# Editing a minibinder against a pectinesterase inhibitor domain

The target is a pectinesterase inhibitor domain-containing protein from Euphorbiaceae.

Target sequence: MASLKIFNSVLVFLAIMGTCGSTRLQFPGDNNSEDFISTSCSHTLYYQVCASTLRSDPRSKTADLQGLARIALNISKSYGVATVAHIGDLKSEATGNESLSSCLDECREEYSEAVENLEDVVEALNARSLENVKTLVSSAMTYSDTCEESFEEIQLASPLVDRNLYFSKLCSNFLAISSLLS

Starting binder: QQKTLEEKQRQLQKMLALAAQLMEKRARKAAARSGGGREQRARDRRRVARQFRRITPYQILFVFLS

Every structure and outcome here is a computed prediction, with no lab measurement behind it.

## Contacts along both binder helices

Problem: If the starting binder acquires Leu18 to Phe, Lys29 to Arg and Tyr58 to Arg, which way does binding move?

Solution: Downward, the prediction says, so the starting design remains the current lead. Its Leu18 rests on target Glu131, Asn132 and Thr135, Lys29 pairs with target Glu113 and Glu116, and Tyr58 covers target Met141 and Thr142. The mutant cannot be placed reliably, and no single edit can be blamed.

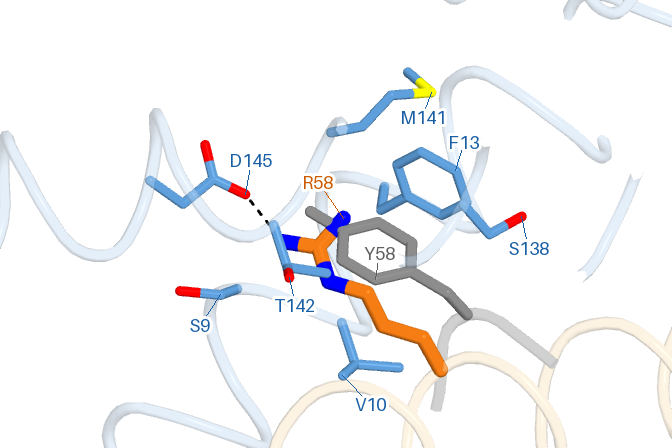
Tyr58 to Arg near target Met141 and Thr142, with the old side chain gray, the new one orange and target residues blue. The close-ups each come from a single predicted structure, whose polar contacts are dashed; the description keeps to bonds found in a majority of the models.

Problem: Is it correct to say that Lys14 to Arg with Tyr58 to Arg outperforms the current lead?

Solution: No, it is predicted to underperform, and both edits are dropped. Binder Lys14 lies against target Glu131, and Arg preserves its charge. Replacing the ring over target Met141 is the bigger chemical change, but without a dependable pose its role is uncertain.

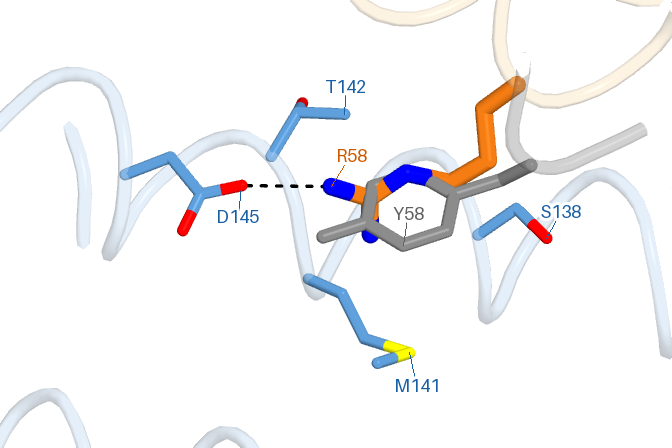
Tyr58 to Arg beside target Ser138, Met141, Thr142 and Asp145.

Problem: Could Arg26 to Tyr, Ile55 to Thr and Gln59 to Ile weaken the interaction?

Solution: Yes, they likely weaken it, so none is kept. In the current lead, Arg26 forms a salt bridge with target Glu110, Ile55 touches target Ser139, and Gln59 hydrogen-bonds to target Thr135. The edits remove a charge, some nonpolar surface and an amide together, and the mutant's position is unresolved.

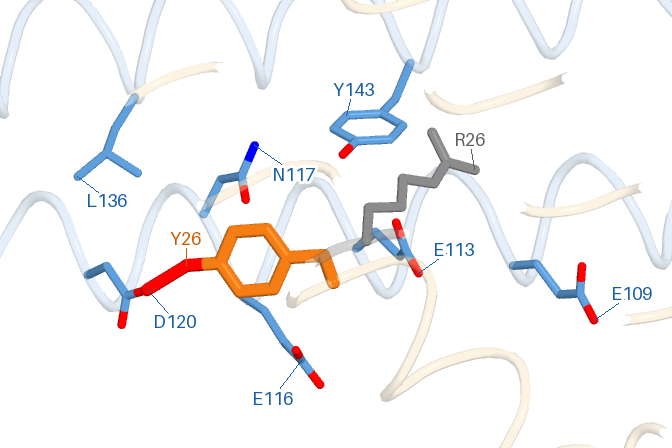
Arg26 to Tyr near target Glu113 and Tyr143.

## The far end of helix 2

Problem: Does the mutant with Gln59 to Thr and Leu61 to Phe outperform the current lead?

Solution: No, it underperforms in the prediction and is set aside. Thr may be too short to reproduce binder Gln59's hydrogen bond to target Thr135, while Phe adds bulk where binder Leu61 meets target Leu14. No trustworthy pose emerges to test either idea.

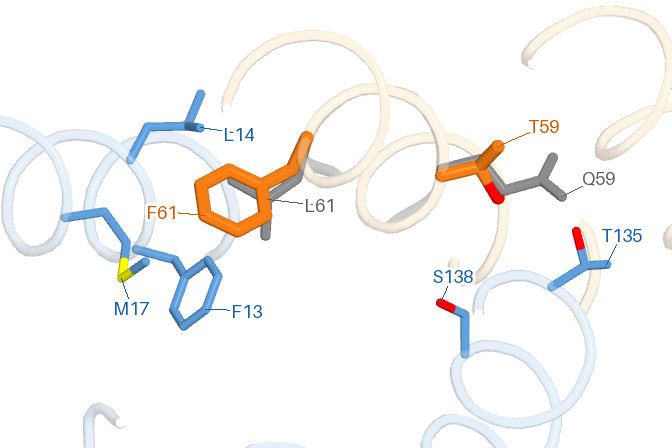
Leu61 to Phe and Gln59 to Thr, with target Leu14 and Thr135.

Problem: Is Pro57 to Val with Phe62 to Leu a gain, a loss or neutral?

Solution: A predicted gain, and this mutant becomes the current lead. Binder residue 62 keeps its contact with target Leu175 and trades target Phe13 for Lys134. Residue 57 has no lasting target contact before or after, though removing a proline may steady helix 2. Either edit could be responsible.

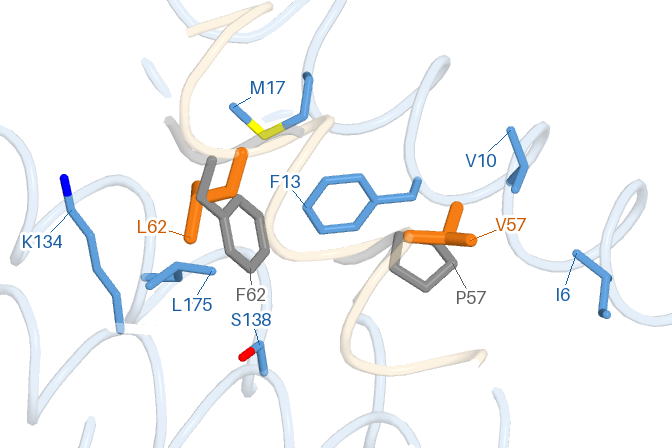
Phe62 to Leu and Pro57 to Val, with target Phe13, Lys134 and Leu175.

## Helix 1 and its neighbors near target Thr135

Problem: How does a mutant with Leu18 to Phe, Arg26 to His and Tyr58 to Arg compare with the current lead?

Solution: It probably outperforms it, and all three edits carry forward. Binder Phe18 keeps target Asn132 and Thr135 and exchanges Glu131 for Leu136. His26 stays on target Tyr143 but gives up the bridge to Glu110, which binder Gln51 now hydrogen-bonds to. Binder Lys25 also gains a bridge to target Glu116.

Arg58 lies along target Ser138 and Met141, losing the tyrosine's contacts with Ser9, Thr142 and Asp145. Two of these edits appeared in earlier losing mutants, so the surrounding sequence seems to matter.

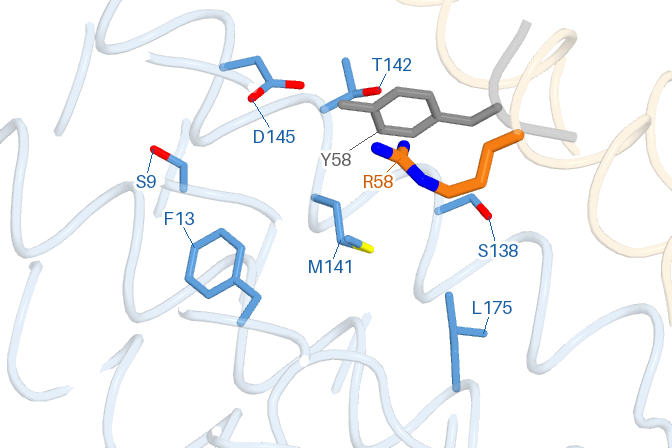
Tyr58 to Arg among target Ser138, Met141, Thr142 and Asp145.

Problem: If the current lead acquires Met15 to Asp and Phe18 to Thr, where does binding go?

Solution: Sharply downward in the prediction, and the edits are discarded. Binder Met15 lies across target Glu131 and Lys134, while Phe18 covers target Asn132, Thr135 and Leu136. The mutant finds no convincing placement. Two short, polar side chains probably leave this surface uncovered, and Asp may also repel Glu131.

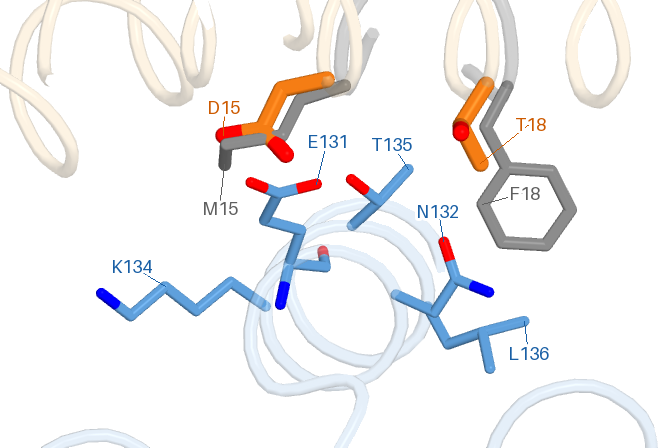
Phe18 to Thr and Met15 to Asp, laid onto the earlier pose near target Glu131, Lys134 and Thr135.

Problem: Would it be correct to say that reverting Phe18 to Leu beats the current lead?

Solution: No, predicted performance is on par, so Phe18 stays. Leu still touches target Asn132 and Thr135 and loses only Leu136. Either hydrophobic side chain seems adequate, which suggests that the earlier three-edit gain owes more to binder His26, Arg58 or both.

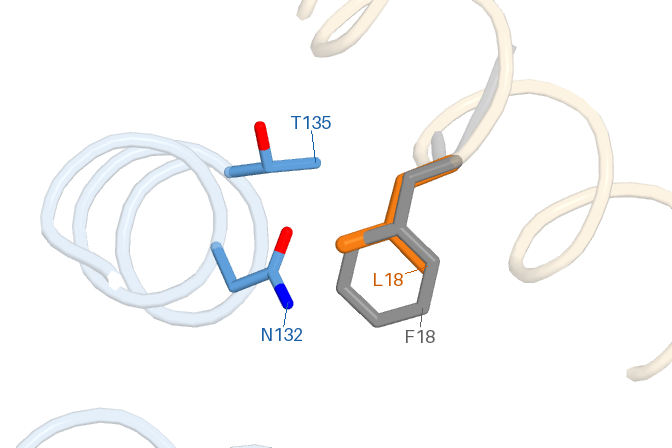
Phe18 to Leu beside target Asn132 and Thr135, with the old binder laid onto the new pose.

Problem: Could Gln59 to Lys weaken the interaction?

Solution: Yes, it is predicted to weaken it greatly, and Gln59 stays. The binder's glutamine hydrogen-bonds to target Thr135, while the mutant has no reliable pose. This edit stands alone, so the loss belongs to it. A long, positive side chain may be unwelcome so near target Lys134.

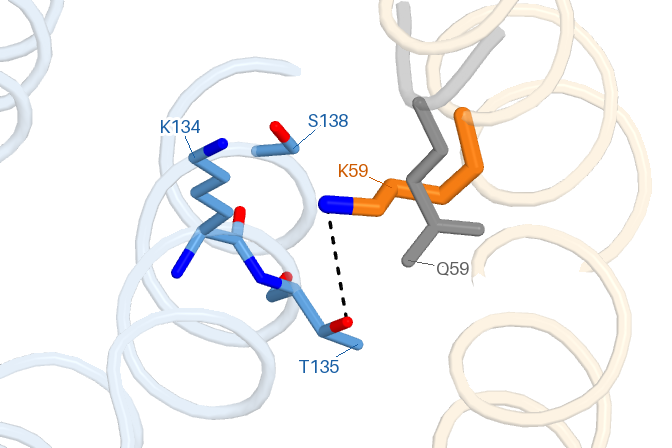
Gln59 to Lys near target Lys134, Thr135 and Ser138.

Problem: Does the mutant with His26 to Phe, Arg33 to Trp and Gln59 to Arg outperform the current lead?

Solution: No, its predicted binding is far poorer, and nothing is kept. Binder His26 rests on target Tyr143, Arg33 pairs with target Glu109, and Gln59 bonds to target Thr135. Trp cannot form that salt bridge, and Arg59 repeats the positive charge just tried. Both are plausible causes, but the mutant's placement is too uncertain to tell.

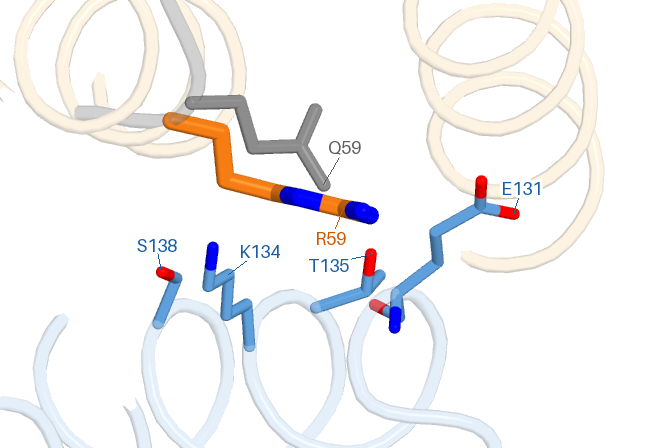
Gln59 to Arg, laid onto the earlier pose near target Lys134, Thr135 and Ser138.

Problem: Should Gln11 to Glu be labelled gain, loss or neutral?

Solution: Gain, by prediction, and the mutant becomes the current lead. Early in helix 1, binder Glu11 keeps the glutamine's contact with target Glu131 and adds a salt bridge to target Lys134. That pairing apparently outweighs two like-charge approaches, Glu11 to Glu131 and binder Lys3 to Lys134.

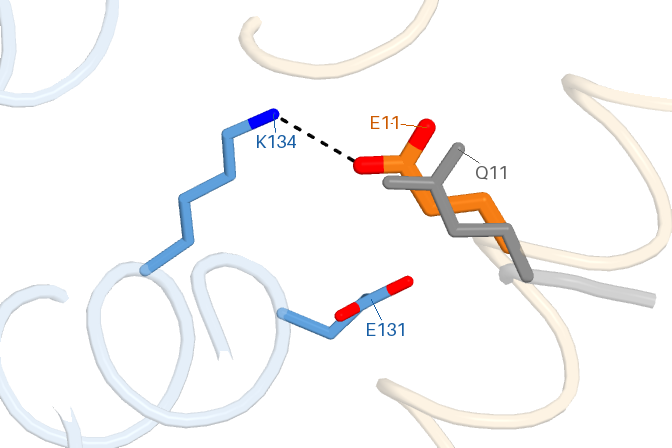
Gln11 to Glu with target Glu131 and Lys134.

## The center of the interface

Problem: How do Arg54 to Gln and Gln59 to Val affect the binder relative to the current lead?

Solution: The mutant is predicted to outperform it by a wide margin and takes over. Binder Gln54 stays on target Thr142, loses contact with Asp145, and replaces the salt bridge to Glu149 with a hydrogen bond. Val59 gives up the bond to target Thr135 and only grazes Ser138.

The contacts do not explain so large a gain, and neither edit is tested alone. Smaller side chains might let helix 2 settle more comfortably. The Thr135 hydrogen bond, at least, looks dispensable.

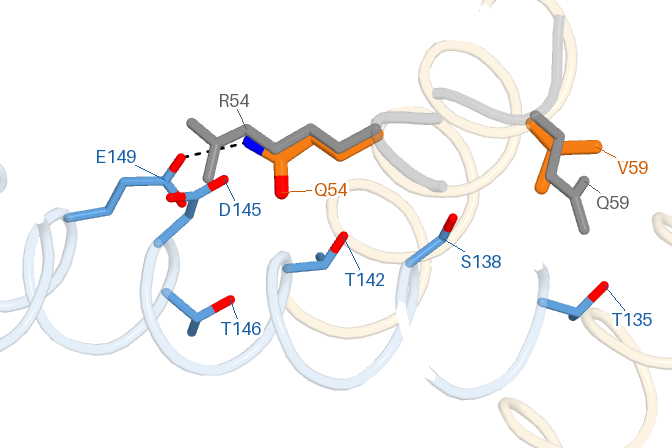
Arg54 to Gln and Gln59 to Val, with target Thr135, Ser138, Thr142 and Glu149.

Problem: Suppose the current lead acquires Leu22 to Phe and Ile55 to Leu: which way does binding move?

Solution: Steeply downward, as modelled, so both are rejected. Binder Phe22 keeps target Leu136 and adds Thr135 and Ser139. Leu55 keeps target Ser138 and Ser139 but loses Thr142. The ring may crowd the interface, or Ile's branching may fit better. Touching more residues does not guarantee a better prediction.

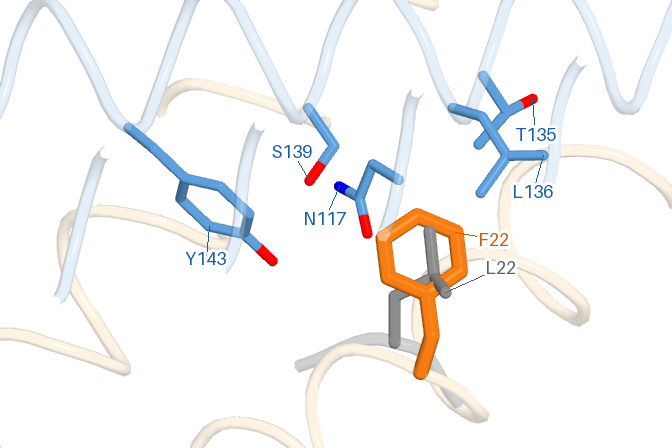
Leu22 to Phe near target Thr135, Leu136 and Ser139.

## The target's acidic edge

Problem: Is it correct that Lys29 to Pro with Gln51 to Met outperforms the current lead?

Solution: No, it is predicted to fall far behind and is dropped. Binder Lys29 bridges target Glu113 and Glu116, while Gln51 hydrogen-bonds to target Glu110 and Thr146 and rests against Thr142 and Tyr143. No credible pose is found for the mutant. Proline removes the charge and may kink helix 1, and Met cannot replace the amide's hydrogen bonds.

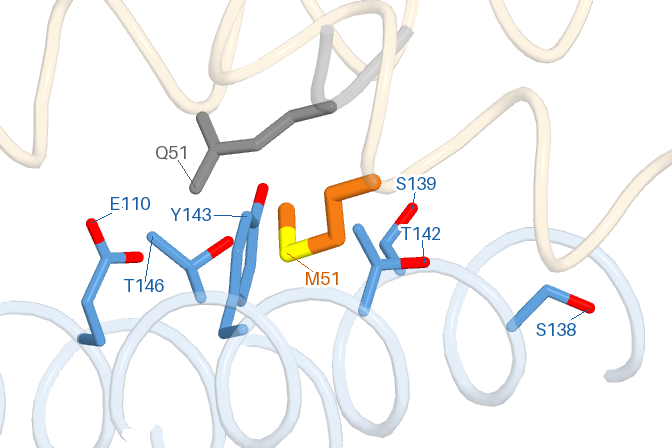
Gln51 to Met, laid onto the earlier pose near target Glu110, Tyr143 and Thr146.

Problem: Could Lys29 to Arg weaken binding?

Solution: Unlikely; predicted binding stays similar, and Lys29 is retained. Arg keeps the salt bridges to target Glu113 and Glu116 and also leans on Glu113, which gains a hydrogen bond from binder His26. Either long, positive side chain seems to satisfy this acidic pair.

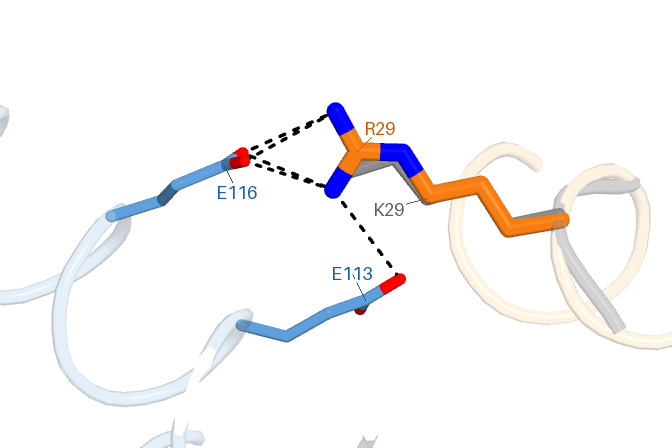
Lys29 to Arg at target Glu113 and Glu116, with the old binder laid onto the new pose.

## The rim and outer surface

Problem: Does the mutant with Gln9 to Glu, Lys14 to Arg and Lys29 to Arg outperform the current lead?

Solution: No, they are predicted to perform alike, so the current lead stands. Binder residue 9 has no stable target contact either way. Arg14 bridges to target Glu131, which Lys14 no longer reliably reaches, and Arg29 keeps the existing bridges. An extra charge pair at the rim may add little because water competes for it.

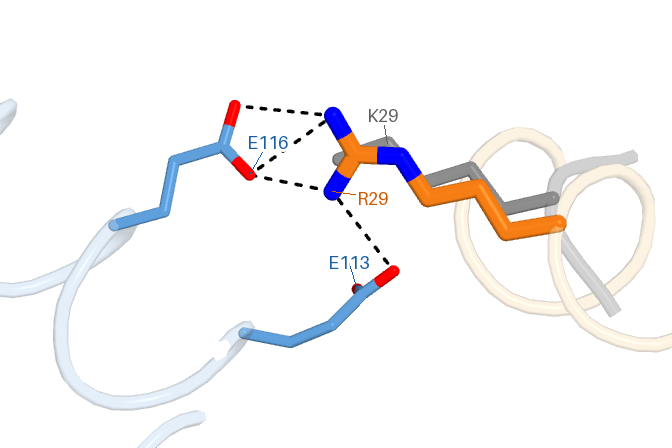
Lys29 to Arg facing target Glu113 and Glu116.

Problem: Is Asp44 to Asn with Val48 to Ile a gain, a loss or neutral?

Solution: Neutral in the prediction, and neither is adopted. Both binder positions lie in helix 2 and make no persistent target contact before or after, which probably explains why these mild changes matter little.

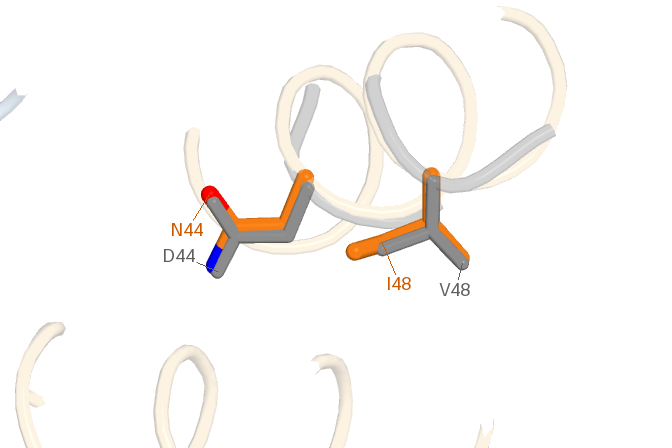
Asp44 to Asn and Val48 to Ile, with no target residue close enough to draw.

## What this target wants

The best design is predicted to bind far better than the start, with a confidently modelled interface. It carries Gln11 to Glu, Leu18 to Phe, Arg26 to His, Arg54 to Gln, Pro57 to Val, Tyr58 to Arg, Gln59 to Val and Phe62 to Leu.

Final binder: QQKTLEEKQRELQKMLAFAAQLMEKHARKAAARSGGGREQRARDRRRVARQFRQITVRVILLVFLS

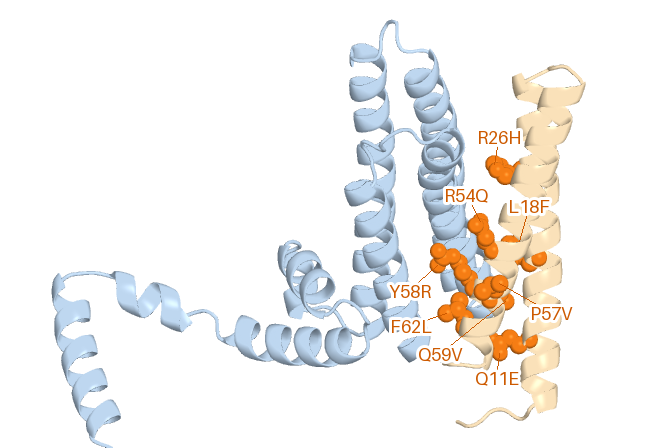
The final complex, with the target pale blue, the binder pale orange and the side chains that differ from the start as orange spheres.

The predictions favor a hydrophobic core of binder Met15, Phe or Leu at 18, Leu22, Ile55 and Leu62, covering the target helix from Glu131 to Thr142 and nearby Leu175. Binder Met23 and His26 rest on target Tyr143.

Around that core, they favor complementary charges. Binder Lys or Arg at 29 meets target Glu113 and Glu116, Arg33 meets Glu109, Arg47 meets Glu106, Arg50 meets Glu149 and Glu153, and Arg58 meets Asp145. Binder Glu11 answers target Lys134 and is the only edit shown to help alone. Neutral amides suit binder positions 51 and 54, bonding to target Glu110, Thr146 and Glu149, and Gln54 does well alongside a small Val59.

The clearest thing to avoid is Lys at binder position 59, and perhaps any positive charge there. With less certainty, because the edits come in pairs, the predictions disfavor short polar residues at 15 and 18, Phe22 with Leu55, and Pro29 with Met51.